The starting design is a nanobody modelled against the UPF0235 protein PAM7971_00148 from Rhodobacterales, meeting it with both its CDR loops and its framework.

Target: MSNTALSDKDKLQADLRAAVQENTVHVRVTPKASRNAVLMQDGAVRVYVTCVPENGKATKEVVKLLAKTLGVSKSQIALLRGAISRDKVFQITGL

Starting design: QVQLVESGGGLVQAGGSLRLSCAASGSTAGVYLMGWYRQAPGKQRELVAAIDNGGVTEYGDFVKGRFTISRGNAKNTVYLQMNSLSVEDTAVYYCAALERLGKRQIKTYWGQGTQVTVSS

Computed backbone of the complex, before any changes:
């Protein structure tokens, strides 16, 4: 039994931090969603963004949401792969 | 372990061209993607170009057809041809290799970076 209950936000942060392996994380992105969200589903990181999936807009919003959720600055996050793909790989440093 | 050696950076006038090279050595069998990333002072490191083992390429949106990534015959060297350079392209350019360790586990190796400076 845990000694301390975590808020939903704190649990999401912990789960997302655990999903970062070797300073990288795979993310599946759904653009044009009804809301911005980060979810853990079946051990995978899913990110929903309301913006269109055009050149860089979705990626910028994903970086913003990941930084907020992880509790890091955007400068600690770099896109490694998937500039025009819904399947993206990010480097996350400083965790 | 993978070691990466970049070369080809330098000072160039706007409108000019440079060609960057990156050679990987060591235990490269698990490397499935190599690419170029850049970082200017105070900015995030960003994808410039990447190429996978099948030759599939991708580019950052700012590239707009000006840069071309290619692979050498031995597959452990990648090149970045940079044309129509502008001051906004000034940055340290890093070579990276991504090694697949598992289904969702990737290890990234970085070179030391090579400075590209574009003067007006």
């Amino acid at each position: 039994m845990s000694n301390t209950a975590l808020s939903d936000k704190d649990k999401l942060q912990a789960d997302l931090r655990a999903a970062v392996q070797e300073n990288t994380v795979h993310v599946r992105v759904t653009p044009k969603a009804s809301r911005n969200a980060v979810l853990m589903q079946d051990g995978a990181v899913r990110v929903y963004v309301t913006c269109v999936p055009e050149n860089g807009k979705a990626t910028k919003e994903v970086v913003k949401l990941l930084a907020k959720t992880l509790g890091v600055s955007k400068s600690q996050i770099a896109l490694l792969r998937g500039a025009i793909s819904r399947d993206k790989v990010f480097q996350i440093t400083g965790l | 372990q993978v070691q990466l050696v970049e070369s080809g950076g330098g000072l160039v006038q706007a409108g000019g061209s440079l060609r960057l090279s990156c050679a990987a050595s060591g235990s490269t069998a698990g490397v499935y993607l190599m690419g170029w990333y850049r970082q200017a002072p105070g900015k995030q490191r960003e994808l410039v170009a990447a190429i996978d083992n099948g030759g599939v390429t991708e580019y950052g949106d700012f590239v707009k057809g000006r840069f071309t990534i290619s692979r050498g015959n031995a597959k452990n060297t990648v090149y970045l041809q940079m044309n129509s350079l502008s001051v906004e392209d000034t940055a340290v350019y890093y070579c990276a290799a991504l090694e697949r360790l598992g289904k969702r586990q990737i290890k990234t190796y970085w070179g030391q970076g090579t400075q590209v400076t574009v003067s007006s």

Numbering is sequential along each chain, not by antibody convention. The binder's Leu33, Asp52, Glu58 and Arg100 surround target Arg81. Framework residues Tyr37 and Trp110 rest against target Leu80, while Gln44 hydrogen-bonds to the backbone of target Lys74 and Ile77. CDR3 runs past target Gln21, Glu22 and Thr24.

Every structure here is predicted, and every outcome rests on a computed assessment of the interface, not a measurement. Each round edits the best binder so far, the incumbent.

## Round 1: p.Tyr32Trp, p.Ile106Gln

Tyr32 in CDR1 grazes target Arg81. Ile106 in CDR3 touches target Val89 and hydrogen-bonds through its backbone to target Thr24. Do these edits favour predicted binding or disfavour it?

Result: They strongly disfavour it. No reliable pose emerges. Glutamine may support the backbone bond poorly, though the bulkier tryptophan could also be responsible.

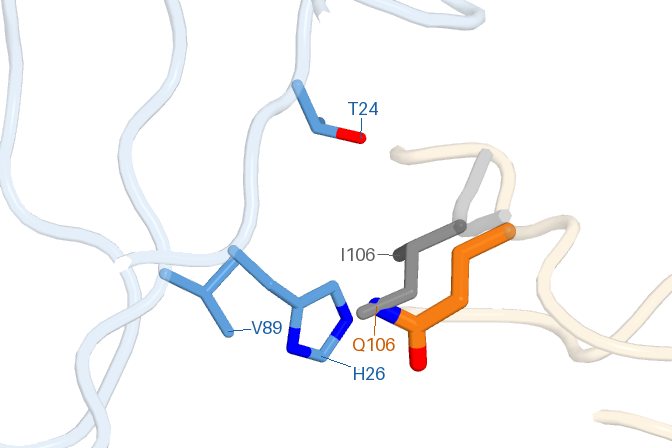
p.Ile106Gln overlaid on the incumbent's pose, with the old side chain grey, the new one orange, and target Thr24, His26 and Val89 blue. Here and below, any dashes link polar atoms that lie close in one sampled model; some don't hold up in repeat predictions, and the text doesn't count them.

## Round 2: p.Tyr32Gln, p.Glu58Val

Tyr32 skims target Arg81. Glu58 in CDR2 lies against that arginine and hydrogen-bonds to the backbone of target Gly82 and Ala83. Is this variant a predicted gain or loss?

Result: Seemingly a large loss. The binder cannot be placed confidently, perhaps because valine's side chain cannot hydrogen-bond to that loop.

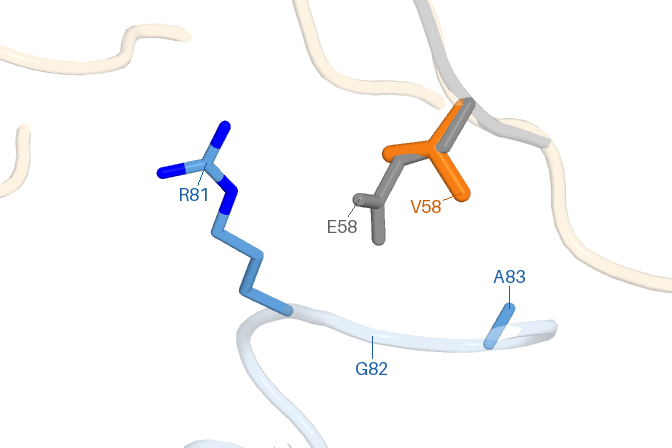
p.Glu58Val overlaid on the incumbent's pose, with target Arg81, Gly82 and Ala83.

## Round 3: p.Lys103Pro, p.Gln105Arg

In CDR3, Lys103 has no lasting contact and Gln105 leans on target Gln21. Is predicted binding stronger or weaker?

Result: Stronger, and this becomes the incumbent. Arg105 forms a salt bridge with target Glu22, although Glu58 loses its bond to target Ala83. The charge pair is the likeliest explanation, but Pro103, also without a steady contact, might stiffen the loop.

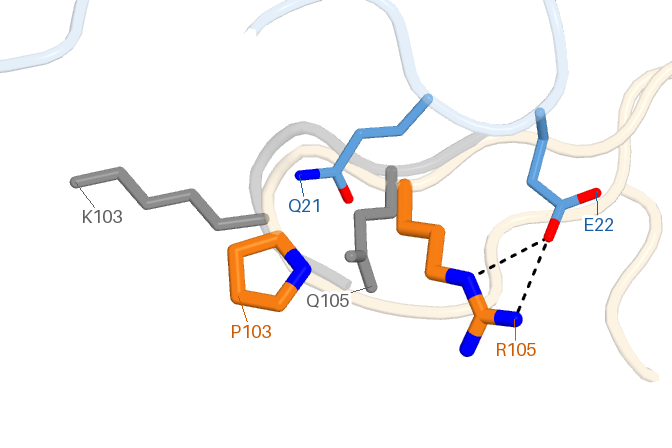
p.Gln105Arg and p.Lys103Pro with target Gln21 and Glu22.

## Round 4: p.Asp52Ala, p.Ile106Leu, p.Thr108Arg

Asp52 in CDR2 makes a salt bridge with target Arg81. Ile106 now touches target His26 as well as Val89, and Thr108 brushes target Thr24, Leu80 and Gln91. Do the edits favour predicted binding?

Result: They heavily disfavour it, leaving no dependable pose. Removing the salt bridge and putting a long, charged side chain near target Leu80 could both contribute.

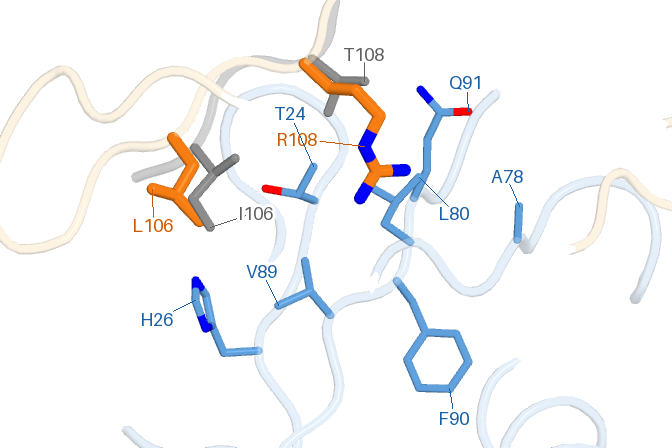
p.Ile106Leu and p.Thr108Arg overlaid on the incumbent's pose, with target Thr24, His26, Leu80, Val89 and Gln91.

## Round 5: p.Tyr32Glu, p.Asp52Ser

Tyr32 sits at the edge of target Arg81, which pairs with Asp52. Is moving the acid a predicted gain or loss?

Result: Seemingly a loss. The binder adopts another pose, where neither new residue holds a contact. Here, Glu32 apparently cannot stand in for Asp52.

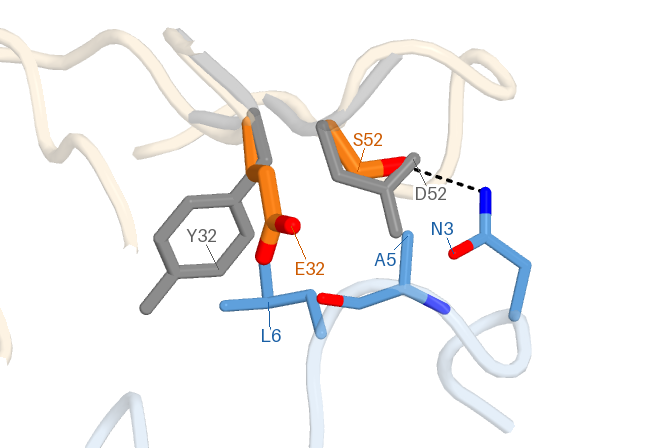
p.Asp52Ser and p.Tyr32Glu, the incumbent overlaid on the variant's pose, with target Asn3, Ala5 and Leu6.

## Round 6: p.Asp52Ser, p.Ile106Phe

Asp52 offsets the charge of target Arg81, and Ile106 sits against target His26 and Val89. Is modelled binding stronger or weaker?

Result: Much weaker, with the pose uncertain. Serine gives up the salt bridge, and phenylalanine may be too bulky for its site.

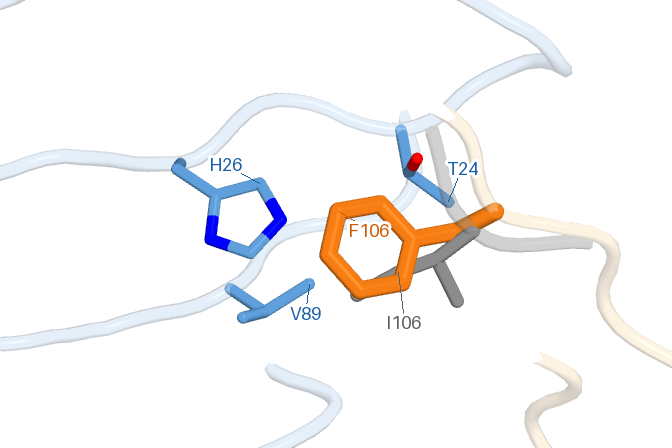
p.Ile106Phe overlaid on the incumbent's pose, with target Thr24, His26 and Val89.

## Round 7: p.Tyr32Phe, p.Ile106Leu

Tyr32 just reaches target Arg81, while Ile106 lies along the target strand carrying Thr24 and His26. Do these edits favour or disfavour predicted binding?

Result: They sharply disfavour it. Both swaps are conservative, yet no convincing pose remains. Isoleucine branches at its beta carbon, which suits an extended backbone, so leucine may hold the strand pairing less well. The change at 32 cannot be ruled out.

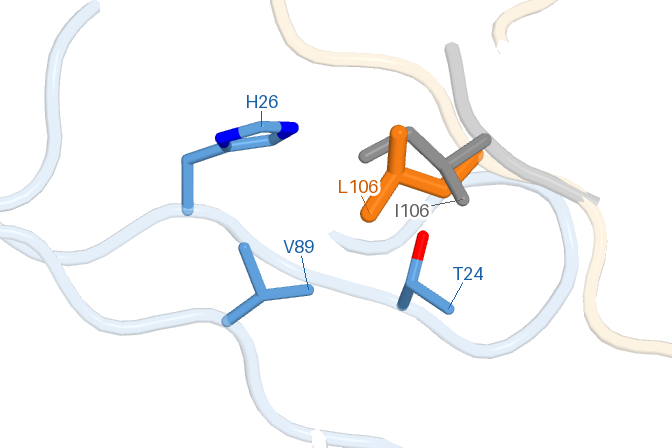
p.Ile106Leu overlaid on the incumbent's pose, with target Thr24, His26 and Val89.

## Round 8: p.Arg104Gln, p.Lys107Asn

In CDR3, Arg104 hydrogen-bonds to the backbone of target Gly43, and Lys107 brushes target Glu22. Should we expect a gain or a loss?

Result: Seemingly a large loss, without a reliable pose. Removing positive charge near the target's acidic Glu22 and Asp42 may be the cause.

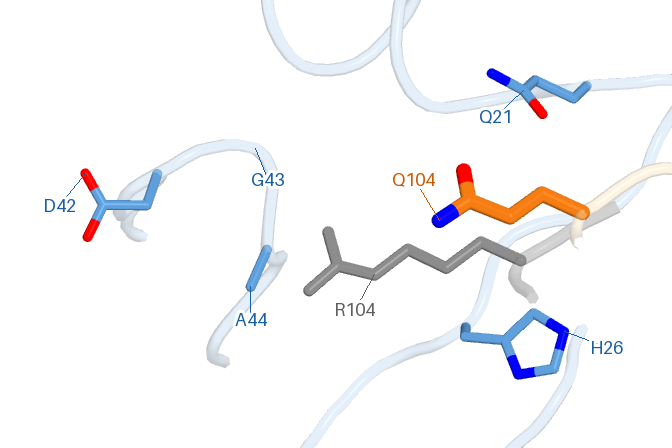
p.Arg104Gln with target His26, Asp42, Gly43 and Ala44.

## Round 9: p.Tyr32Asp, p.Thr108Val

Both old residues make only glancing contact, Tyr32 with target Arg81 and Thr108 with target Thr24, Leu80 and Gln91. Is predicted binding stronger or weaker?

Result: Much stronger, and both edits carry forward. Asp32 takes over the salt bridge to target Arg81 from Asp52, and Val108 settles against target Leu80. Glu58 also regains its bond to target Ala83. The acid may be better placed, and trading threonine's hydroxyl for a methyl probably suits the leucine, but their shares cannot be separated.

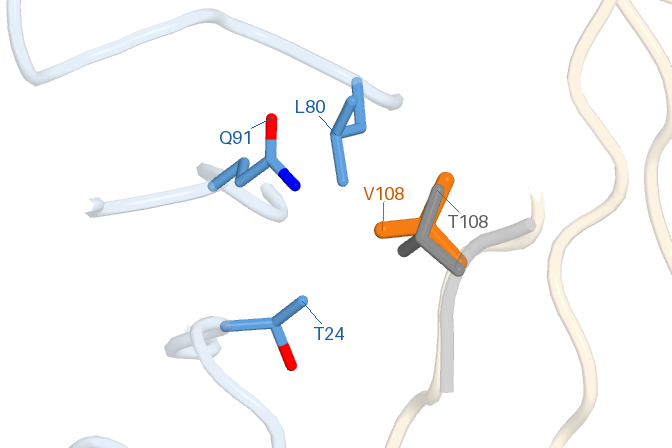
p.Thr108Val with target Thr24, Leu80 and Gln91.

## Round 10: p.Leu98Asp, p.Ile106Leu

Leu98 in CDR3 rests on target Arg81, and Ile106 keeps its backbone bond to target Thr24. Does this pair favour predicted binding?

Result: It strongly disfavours it. The pose changes, with Asp98 bonding to the backbone of target Ala83 and Leu106 meeting target Leu79, Arg81 and Ala83. These contacts apparently cannot replace the original CDR3 arrangement.

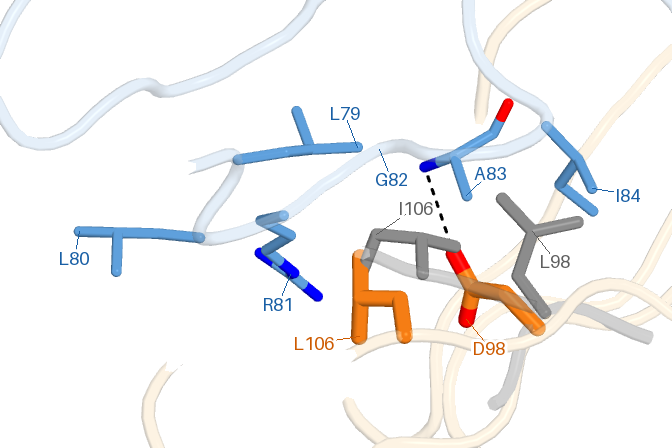
p.Ile106Leu and p.Leu98Asp, the incumbent overlaid on the variant's pose, with target Leu79, Arg81 and Ala83.

## Round 11: p.Ala29Ser, p.Asp32Glu

Ala29 in CDR1 has no regular partner, while Asp32 pairs with target Arg81. Is this a predicted gain or loss?

Result: Seemingly a wash, so the incumbent stays. Glu32 keeps the salt bridge and Asp52 rejoins it, while Leu98 loses contact with the arginine. In this setting either acid appears to serve.

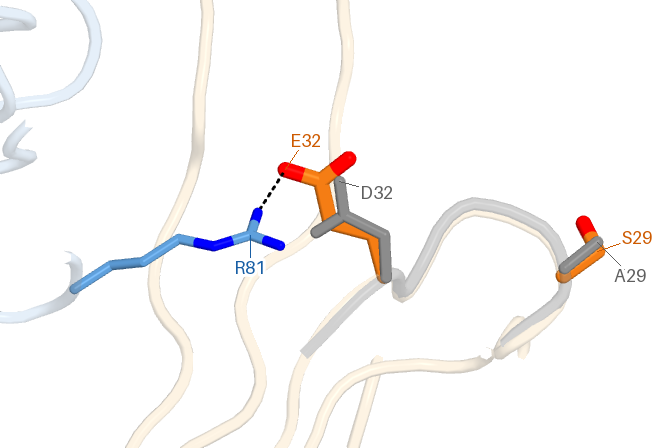
p.Asp32Glu and p.Ala29Ser with target Arg81.

## Round 12: p.Thr28Ile, p.Ala29Ser, p.Ile106Thr

Thr28 and Ala29 make no lasting contact, and Ile106 bonds through its backbone to target Thr24. Is computed binding stronger or weaker?

Result: Stronger, and all three edits join the incumbent. Thr106 keeps the backbone bond, adds a hydrogen bond to target His26 and nestles against that residue and target Val89. Beta branching plus a hydroxyl plausibly explains the gain, although Ile28 and Ser29, still without steady contacts, could help indirectly.

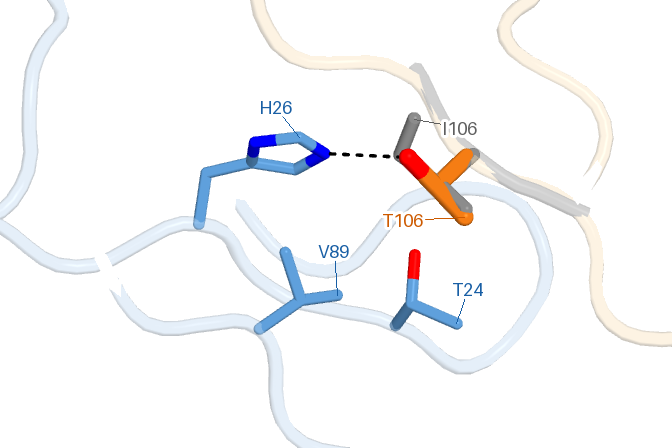
p.Ile106Thr with target Thr24, His26 and Val89.

## Round 13: p.Glu58His, p.Val108Ile

Glu58 holds the backbone of target Gly82 and Ala83, and Val108 touches target Leu80 and Gln91. Do the edits favour or disfavour modelled binding?

Result: They greatly disfavour it, and the pose is unresolved. Histidine may fail to reproduce glutamate's hydrogen bonds, or isoleucine may crowd its neighbours.

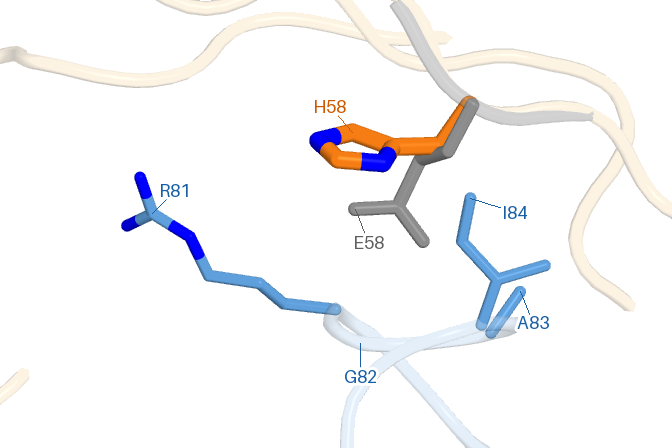
p.Glu58His overlaid on the incumbent's pose, with target Arg81, Gly82, Ala83 and Ile84.

## Round 14: p.Asp32Val, p.Arg100Gln

Asp32 pairs with target Arg81, while Arg100 in CDR3 puts a like charge beside that arginine. Is removing both charges a predicted gain or loss?

Result: Seemingly neither, and the incumbent stays. Val32 only grazes the arginine, Gln100 has no steady contact, and Asp52 resumes its salt bridge. That backup, with reduced repulsion, may offset the missing acid.

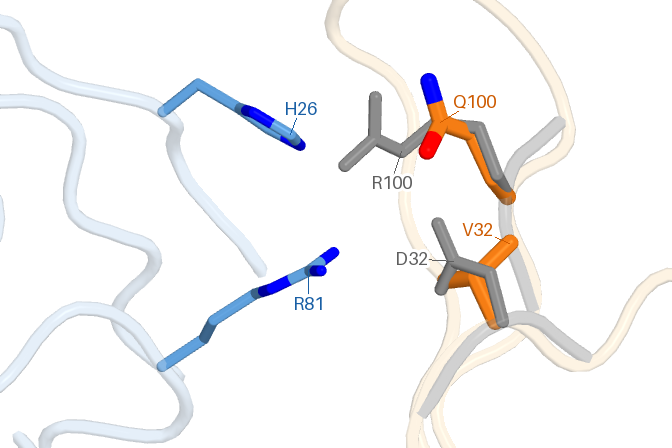
p.Asp32Val and p.Arg100Gln with target His26 and Arg81.

## Round 15: p.Asp52Gly, p.Arg104Asn

The incumbent's Asp52 hardly reaches target Arg81. Arg104 lies against target His26 and Ala44 and bonds to the backbone of target Gly43. Is predicted binding stronger or weaker?

Result: About equal, so neither edit is kept. Gly52 has no lasting contact, and Asn104 retains only target His26. Asp52 seems dispensable with Asp32 present, and arginine at 104 looks less essential than round 8 might suggest.

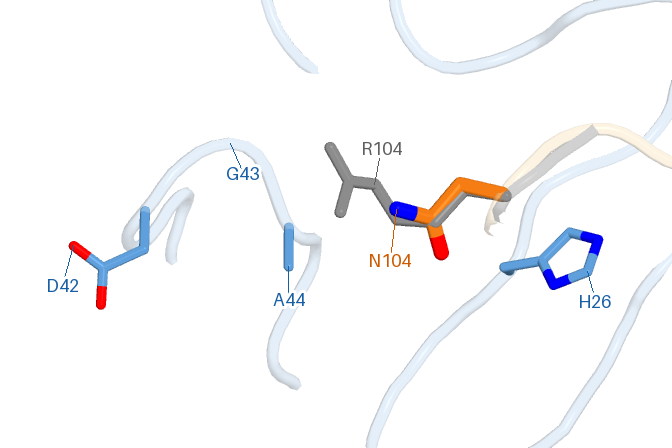
p.Arg104Asn with target His26, Asp42, Gly43 and Ala44.

## Round 16: p.Leu33Lys, p.Arg104Lys

Leu33 in CDR1 flanks target Arg81, and Arg104 meets target His26, Gly43 and Ala44. Do the lysines favour predicted binding?

Result: They disfavour it. Lys33 still touches the arginine but brings a positive charge, while Lys104 keeps only target His26. Similar contact losses at 104 are tolerated in round 15, making repulsion at 33 the likelier cause.

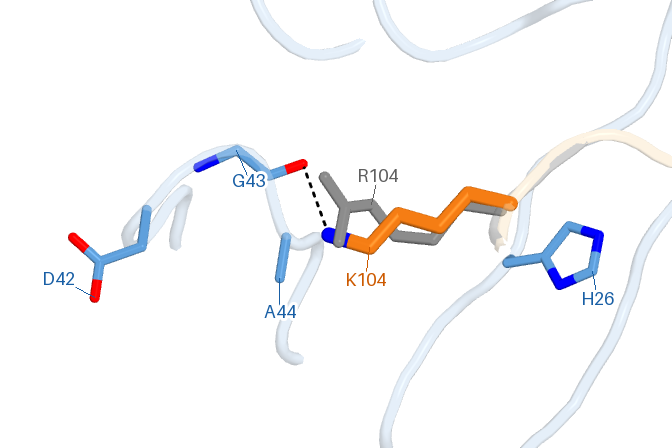
p.Arg104Lys with target His26, Asp42, Gly43 and Ala44.

## Round 17: p.Arg104Gln, p.Lys107Tyr, p.Val108Phe

Arg104 reaches target His26, Gly43 and Ala44, Lys107 lies against target Glu22, and Val108 meets target Leu80 and Gln91. Is this a predicted gain or loss?

Result: Seemingly a large loss, with no trustworthy pose. Phenylalanine may overfill valine's space, and, as in round 8, two positive charges disappear.

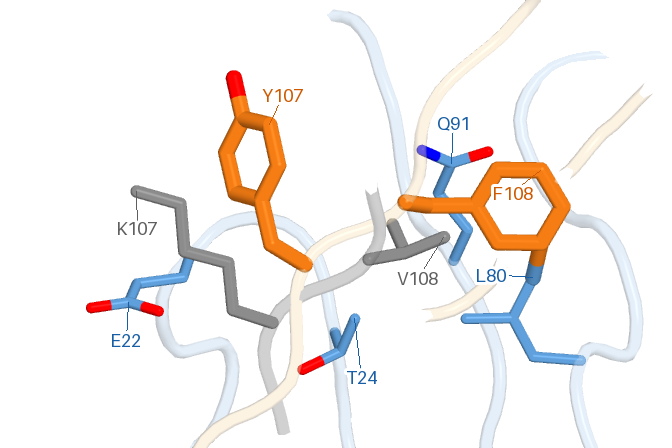
p.Val108Phe and p.Lys107Tyr with target Glu22, Thr24, Leu80 and Gln91.

## What this target wants

The best design is the round 12 variant, predicted to bind far better than the start. It carries p.Thr28Ile, p.Ala29Ser, p.Tyr32Asp, p.Lys103Pro, p.Gln105Arg, p.Ile106Thr and p.Thr108Val.

Final design: QVQLVESGGGLVQAGGSLRLSCAASGSISGVDLMGWYRQAPGKQRELVAAIDNGGVTEYGDFVKGRFTISRGNAKNTVYLQMNSLSVEDTAVYYCAALERLGPRRTKVYWGQGTQVTVSS

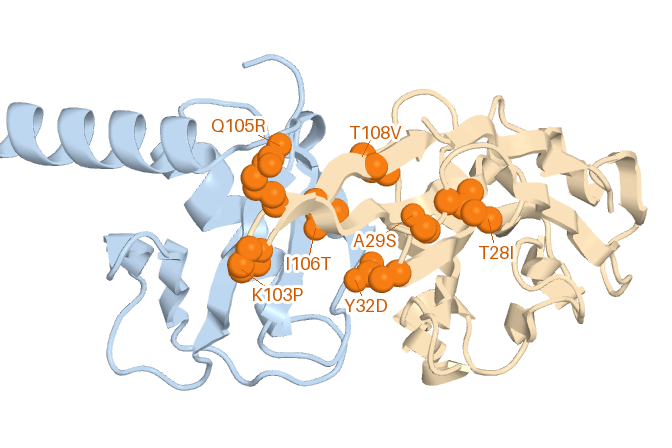
The final complex, target pale blue and binder pale orange, with side chains that differ from the start as orange spheres.

No edit is tested alone, so these preferences are inferences. Around target Arg81, the predictions favour an acidic partner at binder position 32 or 52, leucines at 33 and 98, and Glu58 to hold the adjoining backbone. Target Leu80 suits a hydrophobic cover of the binder's Tyr37, Trp110 and compact Val108, with framework Gln44 bonding to the target backbone further along.

In CDR3, the predictions favour Arg105 and Lys107 beside target Glu22, and a beta-branched residue at 106, particularly threonine, which can hydrogen-bond to target His26. They argue against leaving target Arg81 without an acid, placing lysine at 33, replacing Glu58, enlarging 108, or putting leucine, glutamine or phenylalanine at 106.